Engineer: The target is a DOMON-like domain-containing protein from Rhodocyclales, possibly just one domain of it, with this sequence: MPTMPRLSPHARHPAPPGLQLAAEARLDATGLQLRYTLCGPLDRLNLPALRLAAPADGLWQHSCFEAFVALGGAAAYREFNFSPSRQWAVYDFDSYRQRSATPPPPWSANCRIERSADHLALQVTIPPRALPASGREPLQVALTAVLESADGTLSYWAQRHPTAQPDFHHREGFALMLNVEPTA

The starting minibinder is: LPEIKNPRFKRAVRRFADELRGVTDRDELEERVFRFLRRAEHELPTGISFDEALEVVRAWRRE

This is the structural model for those sequences.
């Protein structure tokens, strides 16, 4: 069963009031399916405009949805960044904050985005070959986001915040353990 | 003192620590260290937590 936890901003970096963010992940034979749903007064945020899909660096400096994915029990993990613009980035780590010298497998994200004045939903499927260990279960996953307020300050959203400052790389925050489920 | 193994990251932390000489506000120091580490994590193998980075920066800026 997919889990749809509410994400909360880290207390050290408060977000504008009235925002709610939910995220869910589901693993099946097609890969890791992600959905982020942001509700509330989006005009209090600085959200990138919708663009043609392309890879980009530095997406985390602005509003950005993220997934950290590891094979259960492995020190290595992969970070996926998905901008509301449909730009994306992928980073590999051999262990805690040890950026890998080997580039991640190439892939192109196909983000589906629904956007209005008070609602933004982003959906993407990461295929098995783009996942750590080719999507072999179980996967340990953290769903997170960075949201940029209109004044340029950032808030850091996660299901769990194990440390006094935001640390999306901390394995205690990888709160989802996913096994392959039947395709509907 | 936490060890920084990657030489390029070690040099970056040294330069960053020098830039923070004279910063007396604890919240400002912590915010600047946090942002520095966030930027570095996608370019270099940093290997240290925020708390470890803060400890190193405090020690090295006094040198």
């Amino acid at each position: 069963m997919p889990t749809m936890p509410r994400l909360s901003p880290h207390a050290r970096h408060p977000a504008p009031p009235g925002l709610q963010l939910a995220a869910e992940a589901r693993l099946d034979a097609t890969g890791l399916q992600l959905r982020y749903t942001l509700c509330g007064p989006l005009d209090r945020l600085n959200l990138p405009a919708l663009r043609l899909a392309a890879p980009a660096d530095g997406l985390w400096q602005h509003s950005c949805f993220e997934a950290f994915v590891a094979l259960g029990g492995a020190a290595a993990y992969r970070e996926f960044n998905f901008s509301p613009s449909r730009q994306w980035a992928v980073y590999d780590f051999d262990s805690y904050r040890q950026r890998s010298a080997t580039p991640p497998p190439p892939w192109s994200a196909n983000c589906r985005i629904e956007r209005s004045a008070d609602h933004l939903a982003l959906q993407v499927t990461i295929p098995p070959r783009a996942l750590p260990a080719s999507g072999r279960e179980p996967l340990q996953v953290a769903l997170t986001a960075v949201l940029e307020s209109a004044d340029g300050t950032l808030s850091y959203w996660a299901q769990r915040h194990p440390t006094a400052q935001p640390d999306f790389h901390h394995r205690e925050g990888f709160a989802l353990m996913l096994n392959v489920e039947p395709t509907a | 003192l936490p060890e920084i193994k990657n030489p390029r990251f070690k040099r970056a932390v040294r330069r960053f620590a020098d830039e923070l000489r004279g910063v007396t506000d604890r919240d400002e120091l912590e915010e600047r260290v946090f942002r520095f580490l966030r930027r570095a994590e996608h370019e270099l193998p940093t290997g240290i937590s925020f708390d470890e980075a803060l400890e190193v920066v405090r020690a090295w800026r006094r040198e």

Analyst: All structures and changes in binding discussed here are computed predictions, not laboratory measurements.

Engineer: What does I48L do to the binder?

Analyst: It makes essentially no predicted difference, so the starting design remains the parent. Ile48 lies in a binder loop and only grazes the target's Tyr96 and Arg97, as does leucine. Elsewhere, the binder's Arg38 picks up a hydrogen bond to the backbone of the target's Trp60, with no evident benefit. The two side chains are similar in size and both hydrophobic, which probably makes them interchangeable here.

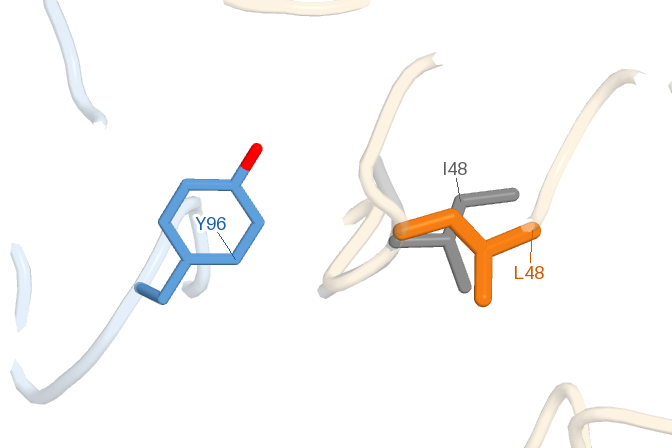
I48L beside the target's Tyr96, with the old side chain in gray, the new one in orange and the target in blue. Each close-up shows one of several predicted models, with close polar atoms joined by dashes; a bond that most other predictions lack is treated as absent in the text.

Engineer: What about R39E, in the binder's second helix?

Analyst: That replacement is predicted to stabilize the complex, and the variant becomes the parent. Arg39 rests against the target's Trp60 and hydrogen-bonds to its Gln61, whereas glutamate only brushes Trp60. Next door, however, the binder's Arg38 gains hydrogen bonds to the target's Tyr156 and the backbone of Trp60. Removing an adjacent positive charge may help Arg38 settle, though the Trp60 bond also appears with I48L and cannot explain the result alone.

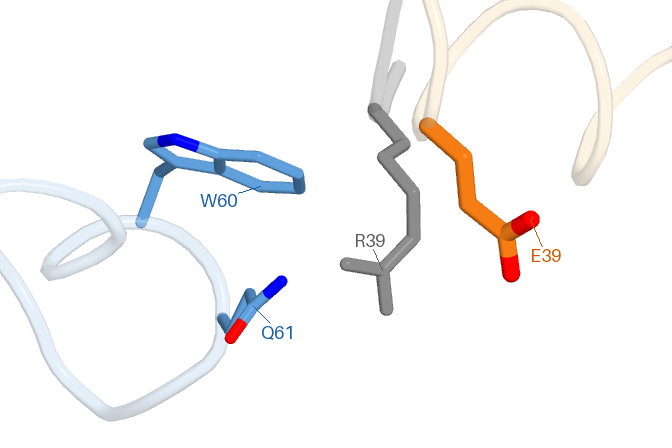
R39E with the target's Trp60 and Gln61.

Engineer: And E43R, one turn along that helix?

Analyst: The result is a predicted gain, so Arg43 is carried forward together with Glu39. Both the old glutamate and the new arginine have only marginal contact with the target's Arg99. The contacts don't explain the gain, and charge alone would argue for glutamate near an arginine. An effect on the binder's own helix is possible.

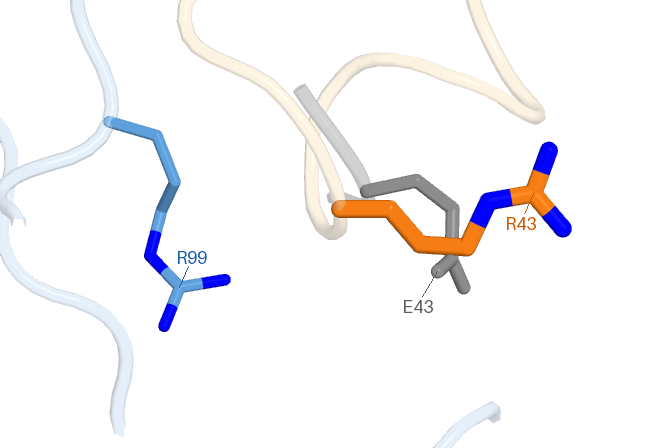
E43R near the target's Arg99.

Engineer: What happens with R43F at the same position?

Analyst: It is predicted to destabilize the complex severely, and the parent keeps Arg43. Arginine just skims the target's Arg99, but the phenylalanine variant cannot be placed reliably on the target, so its contacts can't be interpreted. Since either charge gives a workable model, the position may need a flexible, polar side chain rather than a hydrophobic ring.

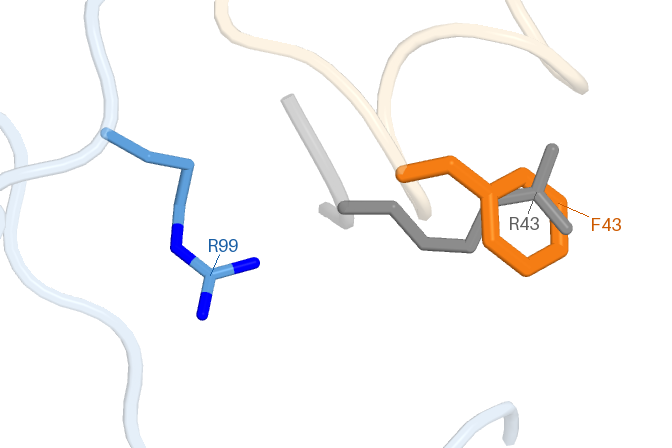
R43F with the target's Arg99.

Engineer: Back in the loop, how does I48Q fare?

Analyst: It brings a large predicted loss and is dropped. Glutamine sits at the fringe of the target's Tyr96 and Arg97, just as isoleucine does, so the direct contacts offer no explanation. With leucine tolerated and glutamine not, I infer that a hydrophobic side chain here supports the binder's own structure, perhaps holding the loop in shape.

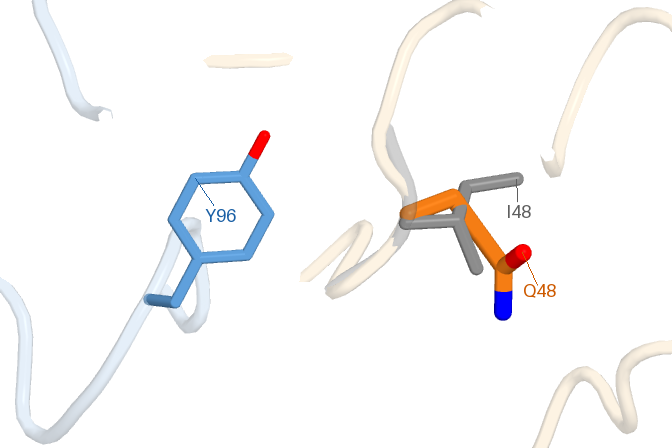
I48Q beside the target's Tyr96.

Engineer: What does P45Y do in that loop?

Analyst: This variant is predicted to destabilize the complex greatly, so Pro45 stays. Proline nestles against the target's Gln98 and Arg99, while tyrosine instead leans on Arg97 and hydrogen-bonds to it. The binder's Glu41 gains contact with the target's Trp60, but the binder's Thr46 loses its backbone-to-backbone hydrogen bond with Arg97. Proline restricts the backbone, and it probably sets the loop up for that pairing in a way tyrosine cannot.

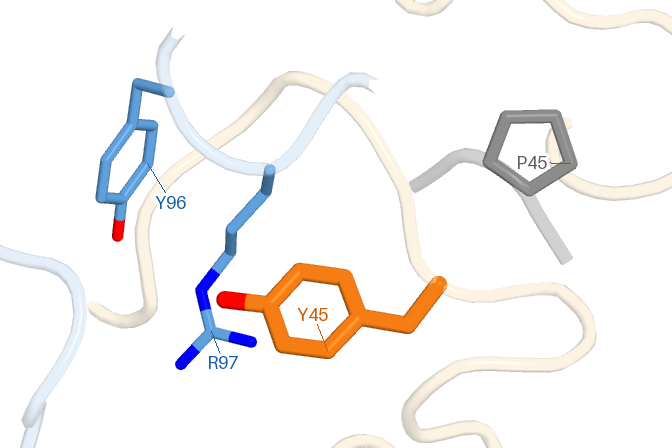
P45Y with the target's Tyr96 and Arg97, the old binder overlaid on the new pose.

Engineer: How about F50W, in the binder's third helix?

Analyst: Predicted stability is about the same, and the parent retains Phe50. Either ring lies against the target's Gln165. There seems to be room for the larger tryptophan, but it finds no additional partner to reward the extra surface.

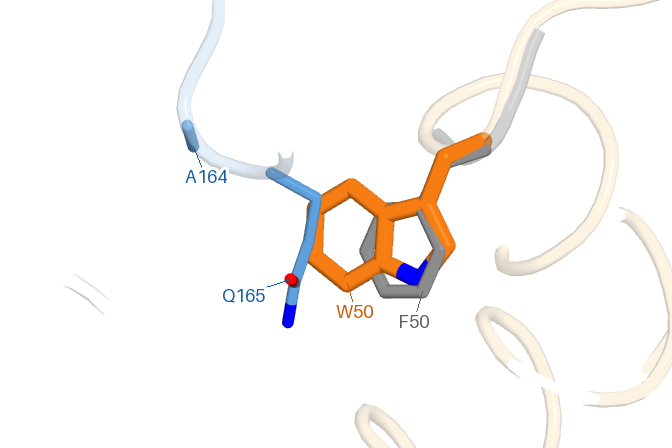
F50W with the target's Ala164 and Gln165.

Engineer: What comes of E41S, in the second helix?

Analyst: A predicted gain, which makes this variant the new parent. Glu41 forms a salt bridge with the target's Arg97 and touches and hydrogen-bonds to its His169, but it also lies close to the target's negatively charged Glu79. Serine hydrogen-bonds to Arg97 and sits against it, and the binder's Leu37 now meets Arg97 too.

Two other hydrogen bonds disappear, from the binder's Arg38 to the target's Tyr156 and from the binder's His42 to the target's Trp60. Relief of the repulsion with Glu79, along with a closer fit around Arg97, plausibly outweighs what is given up.

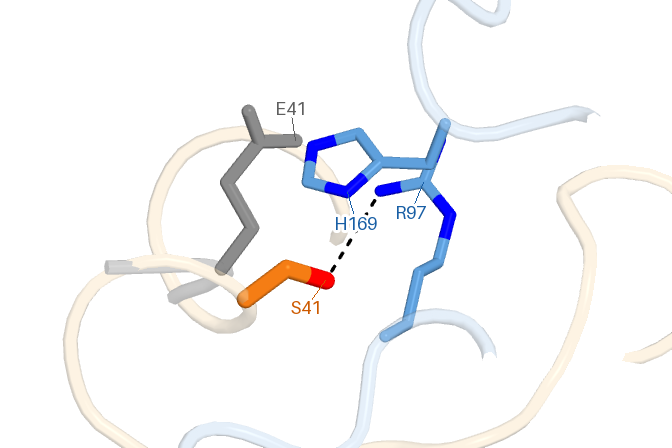
E41S with the target's Arg97 and His169.

Engineer: What is the effect of G47M in the binder's loop?

Analyst: It is predicted to destabilize the complex, so Gly47 is kept. Glycine makes a backbone-to-backbone hydrogen bond with the target's Arg97. Methionine preserves that bond and adds contact with the target's Gln98, so no missing contact accounts for the loss. Glycine can adopt backbone angles that strain other residues, and this loop may depend on that freedom.

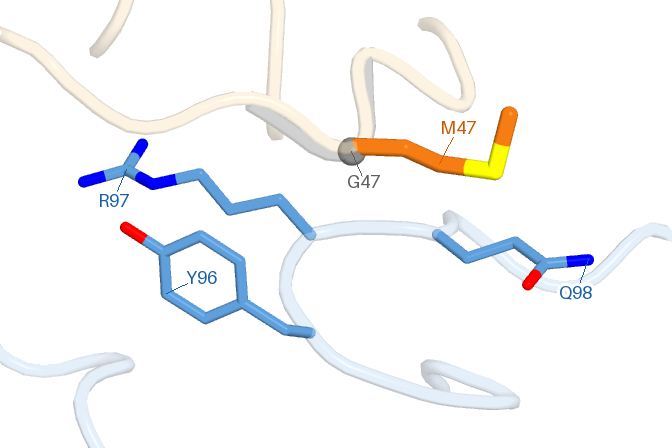
G47M with the target's Tyr96, Arg97 and Gln98.

Engineer: And L37Y, back on the second helix?

Analyst: The predicted loss is large, and the parent is unchanged. Leu37 lies against the target's Arg97. Tyrosine keeps that contact and adds a hydrogen bond, while the binder's Glu30 gains one to the target's Gln165. However, the binder's His42 no longer fits snugly against the target's Glu79, and the binder's Thr46 loses a hydrogen bond to the Arg97 backbone. The ring may be too bulky, shifting neighbors that matter more than the new bonds.

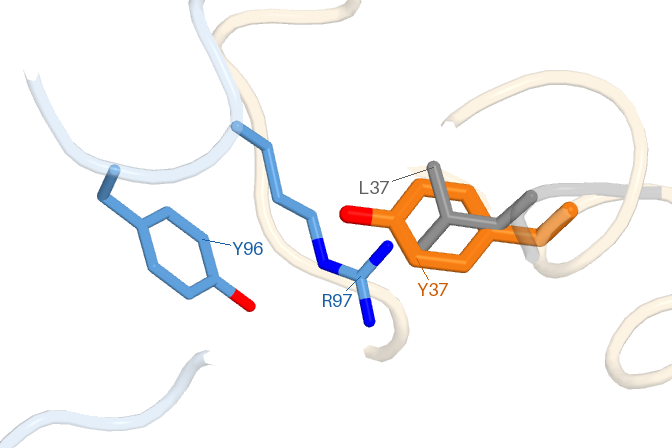
L37Y with the target's Tyr96 and Arg97.

Engineer: What does F34S do, a turn earlier?

Analyst: It is predicted to destabilize the complex sharply and is not kept. Phe34 fits among the target's His13, Tyr156, Gln165 and Pro166, whereas serine hardly reaches Tyr156. The binder's Arg38 also loses its contact with Tyr156 and its bond to the Trp60 backbone, forming a salt bridge with the target's Glu66 instead. The binder's Arg35 picks up the target's Leu154 and the backbone of Gly152. This rearrangement suggests that the phenyl ring anchors the helix, and that new polar contacts cannot replace its buried surface.

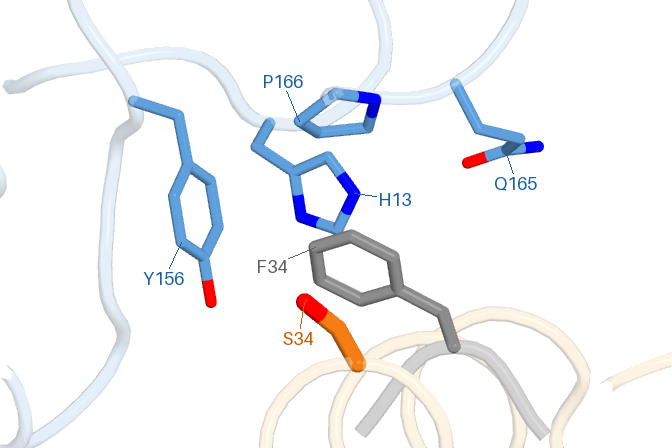
F34S with the target's His13, Tyr156, Gln165 and Pro166.

Engineer: What about reversing a charge with R38E?

Analyst: There is no appreciable predicted change, so Arg38 stays. Arginine lies along the target's Trp60 and Tyr156 and hydrogen-bonds to the Trp60 backbone. Glutamate keeps only the contact with Trp60, but adds a salt bridge to the target's Arg97. One set of interactions apparently compensates for the other, so a positive charge does not seem essential here.

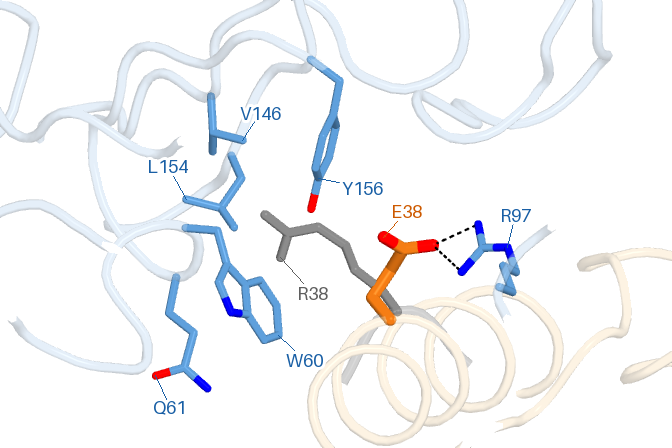
R38E with the target's Trp60, Gln61, Arg97, Val146, Leu154 and Tyr156.

Engineer: How does H42I, on the same helix, turn out?

Analyst: It causes a large predicted loss, and the parent keeps histidine. His42 sits among the target's Trp60, Glu79 and Tyr91, hydrogen-bonds to Glu79, and has a backbone hydrogen bond with Arg99. Isoleucine touches only Trp60 and Gln61. The binder's Leu37 also parts from Arg97, and its Arg38 trades Tyr156 and the Trp60 backbone bond for the target's Leu154. Histidine offers a flat ring for aromatic neighbors and a hydrogen-bond donor for the acid. Isoleucine has neither, which likely explains why the helix sits differently.

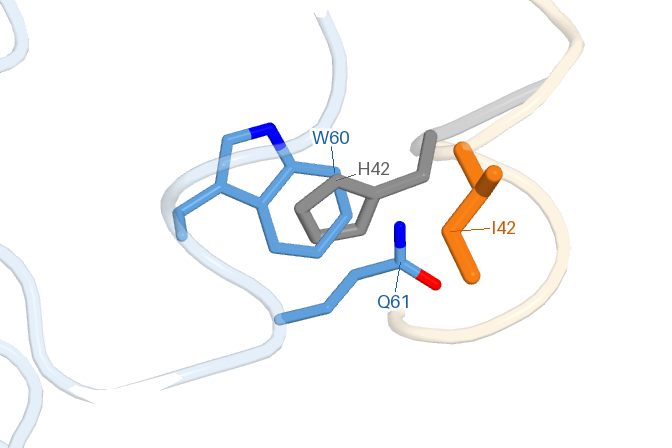
H42I with the target's Trp60 and Gln61, the old binder overlaid on the new pose.

Engineer: What does L37F do?

Analyst: Phenylalanine is predicted to destabilize the complex heavily, so Leu37 remains. Like leucine, it lies against the target's Arg97, but the binder's His42 loses its close fit with the target's Glu79, just as it does with tyrosine. Since both rings have this effect, aromatic bulk is a likelier cause than the tyrosine hydroxyl.

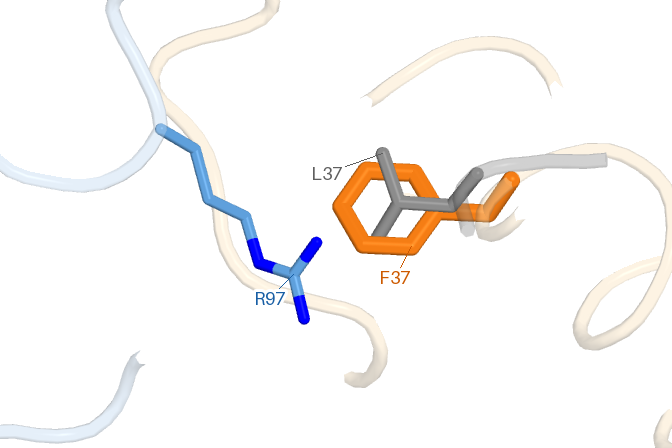
L37F with the target's Arg97.

Engineer: And L44Y, at the start of the binder's loop?

Analyst: The prediction is effectively unchanged, and the replacement is not adopted. Leucine and tyrosine both make only glancing contact with the target's Arg97 and Arg99. This position appears peripheral enough to accommodate a ring without benefiting from it.

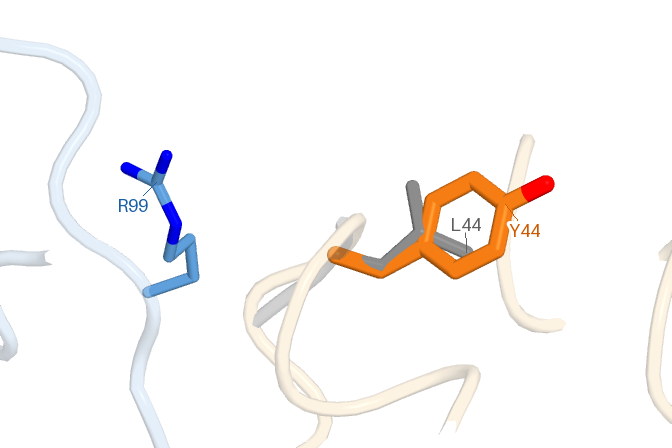
L44Y near the target's Arg99.

Engineer: What happens with E30R, early in the second helix?

Analyst: It is predicted to be about neutral, so the parent keeps Glu30. Glutamate forms a salt bridge with the target's Arg12, and arginine puts a like charge near that residue instead. Swapping attraction for repulsion to so little effect suggests that this pair contributes little, perhaps because water screens the charges and the side chains can move apart.

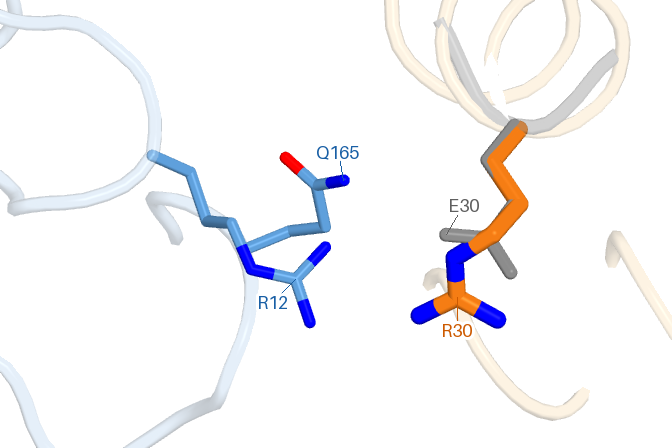
E30R with the target's Arg12 and Gln165.

Engineer: What about E39I?

Analyst: It gives neither a predicted gain nor a loss, and Glu39 stays. In the current parent, glutamate rests against the target's Trp60, and isoleucine does the same. As such different side chains do equally well, the earlier gain may owe more to removing arginine than to adding a negative charge.

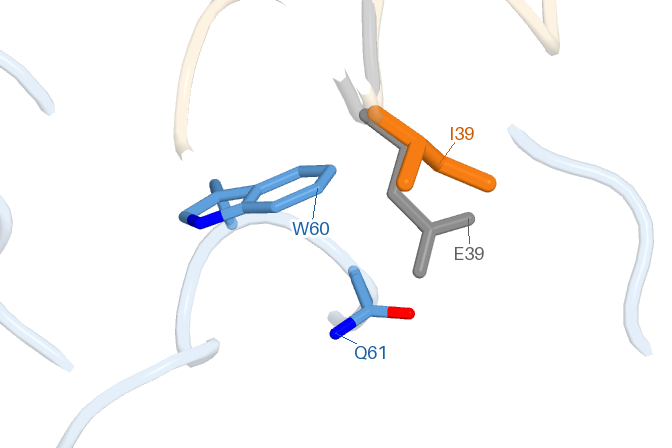
E39I with the target's Trp60 and Gln61.

Engineer: Which design is best overall?

Analyst: The one carrying R39E, E43R and E41S. It has a confidently modelled interface and shows a large predicted gain over the start. Its sequence is: LPEIKNPRFKRAVRRFADELRGVTDRDELEERVFRFLREASHRLPTGISFDEALEVVRAWRRE

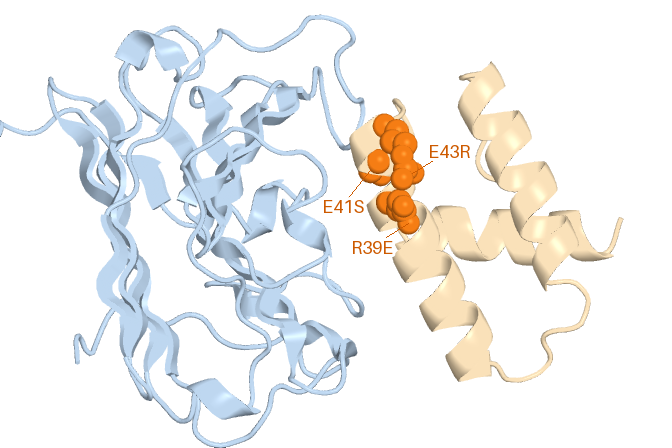
The whole final complex, with the target in pale blue, the binder in pale orange and the side chains that differ from the start as orange spheres.

Engineer: So what does this target want from a binder?

Analyst: The predictions favor a helix with two anchors: Phe34, a hydrophobic ring among the target's His13, Tyr156, Gln165 and Pro166, and His42, a polar ring that meets Trp60 and Tyr91 and hydrogen-bonds to Glu79. Against the target's Arg97, they favor leucine at binder position 37 and a small, neutral serine at 41. The binder's following loop pairs its backbone with Arg97 through Thr46 and Gly47, and does best with proline at 45, glycine at 47 and a hydrophobic residue at 48.

Binder positions 30, 38, 44 and 50 tolerate the alternatives tried. Glutamate or isoleucine is preferred to arginine at 39, and arginine leads at 43, for reasons the contacts leave open. The predictions argue against shrinking Phe34, putting isoleucine at 42, placing aromatic rings at 37, 43 or 45, and bringing an acid close to the target's Glu79. An added hydrogen bond is not expected to help if it unsettles the anchors or the loop's backbone pairing.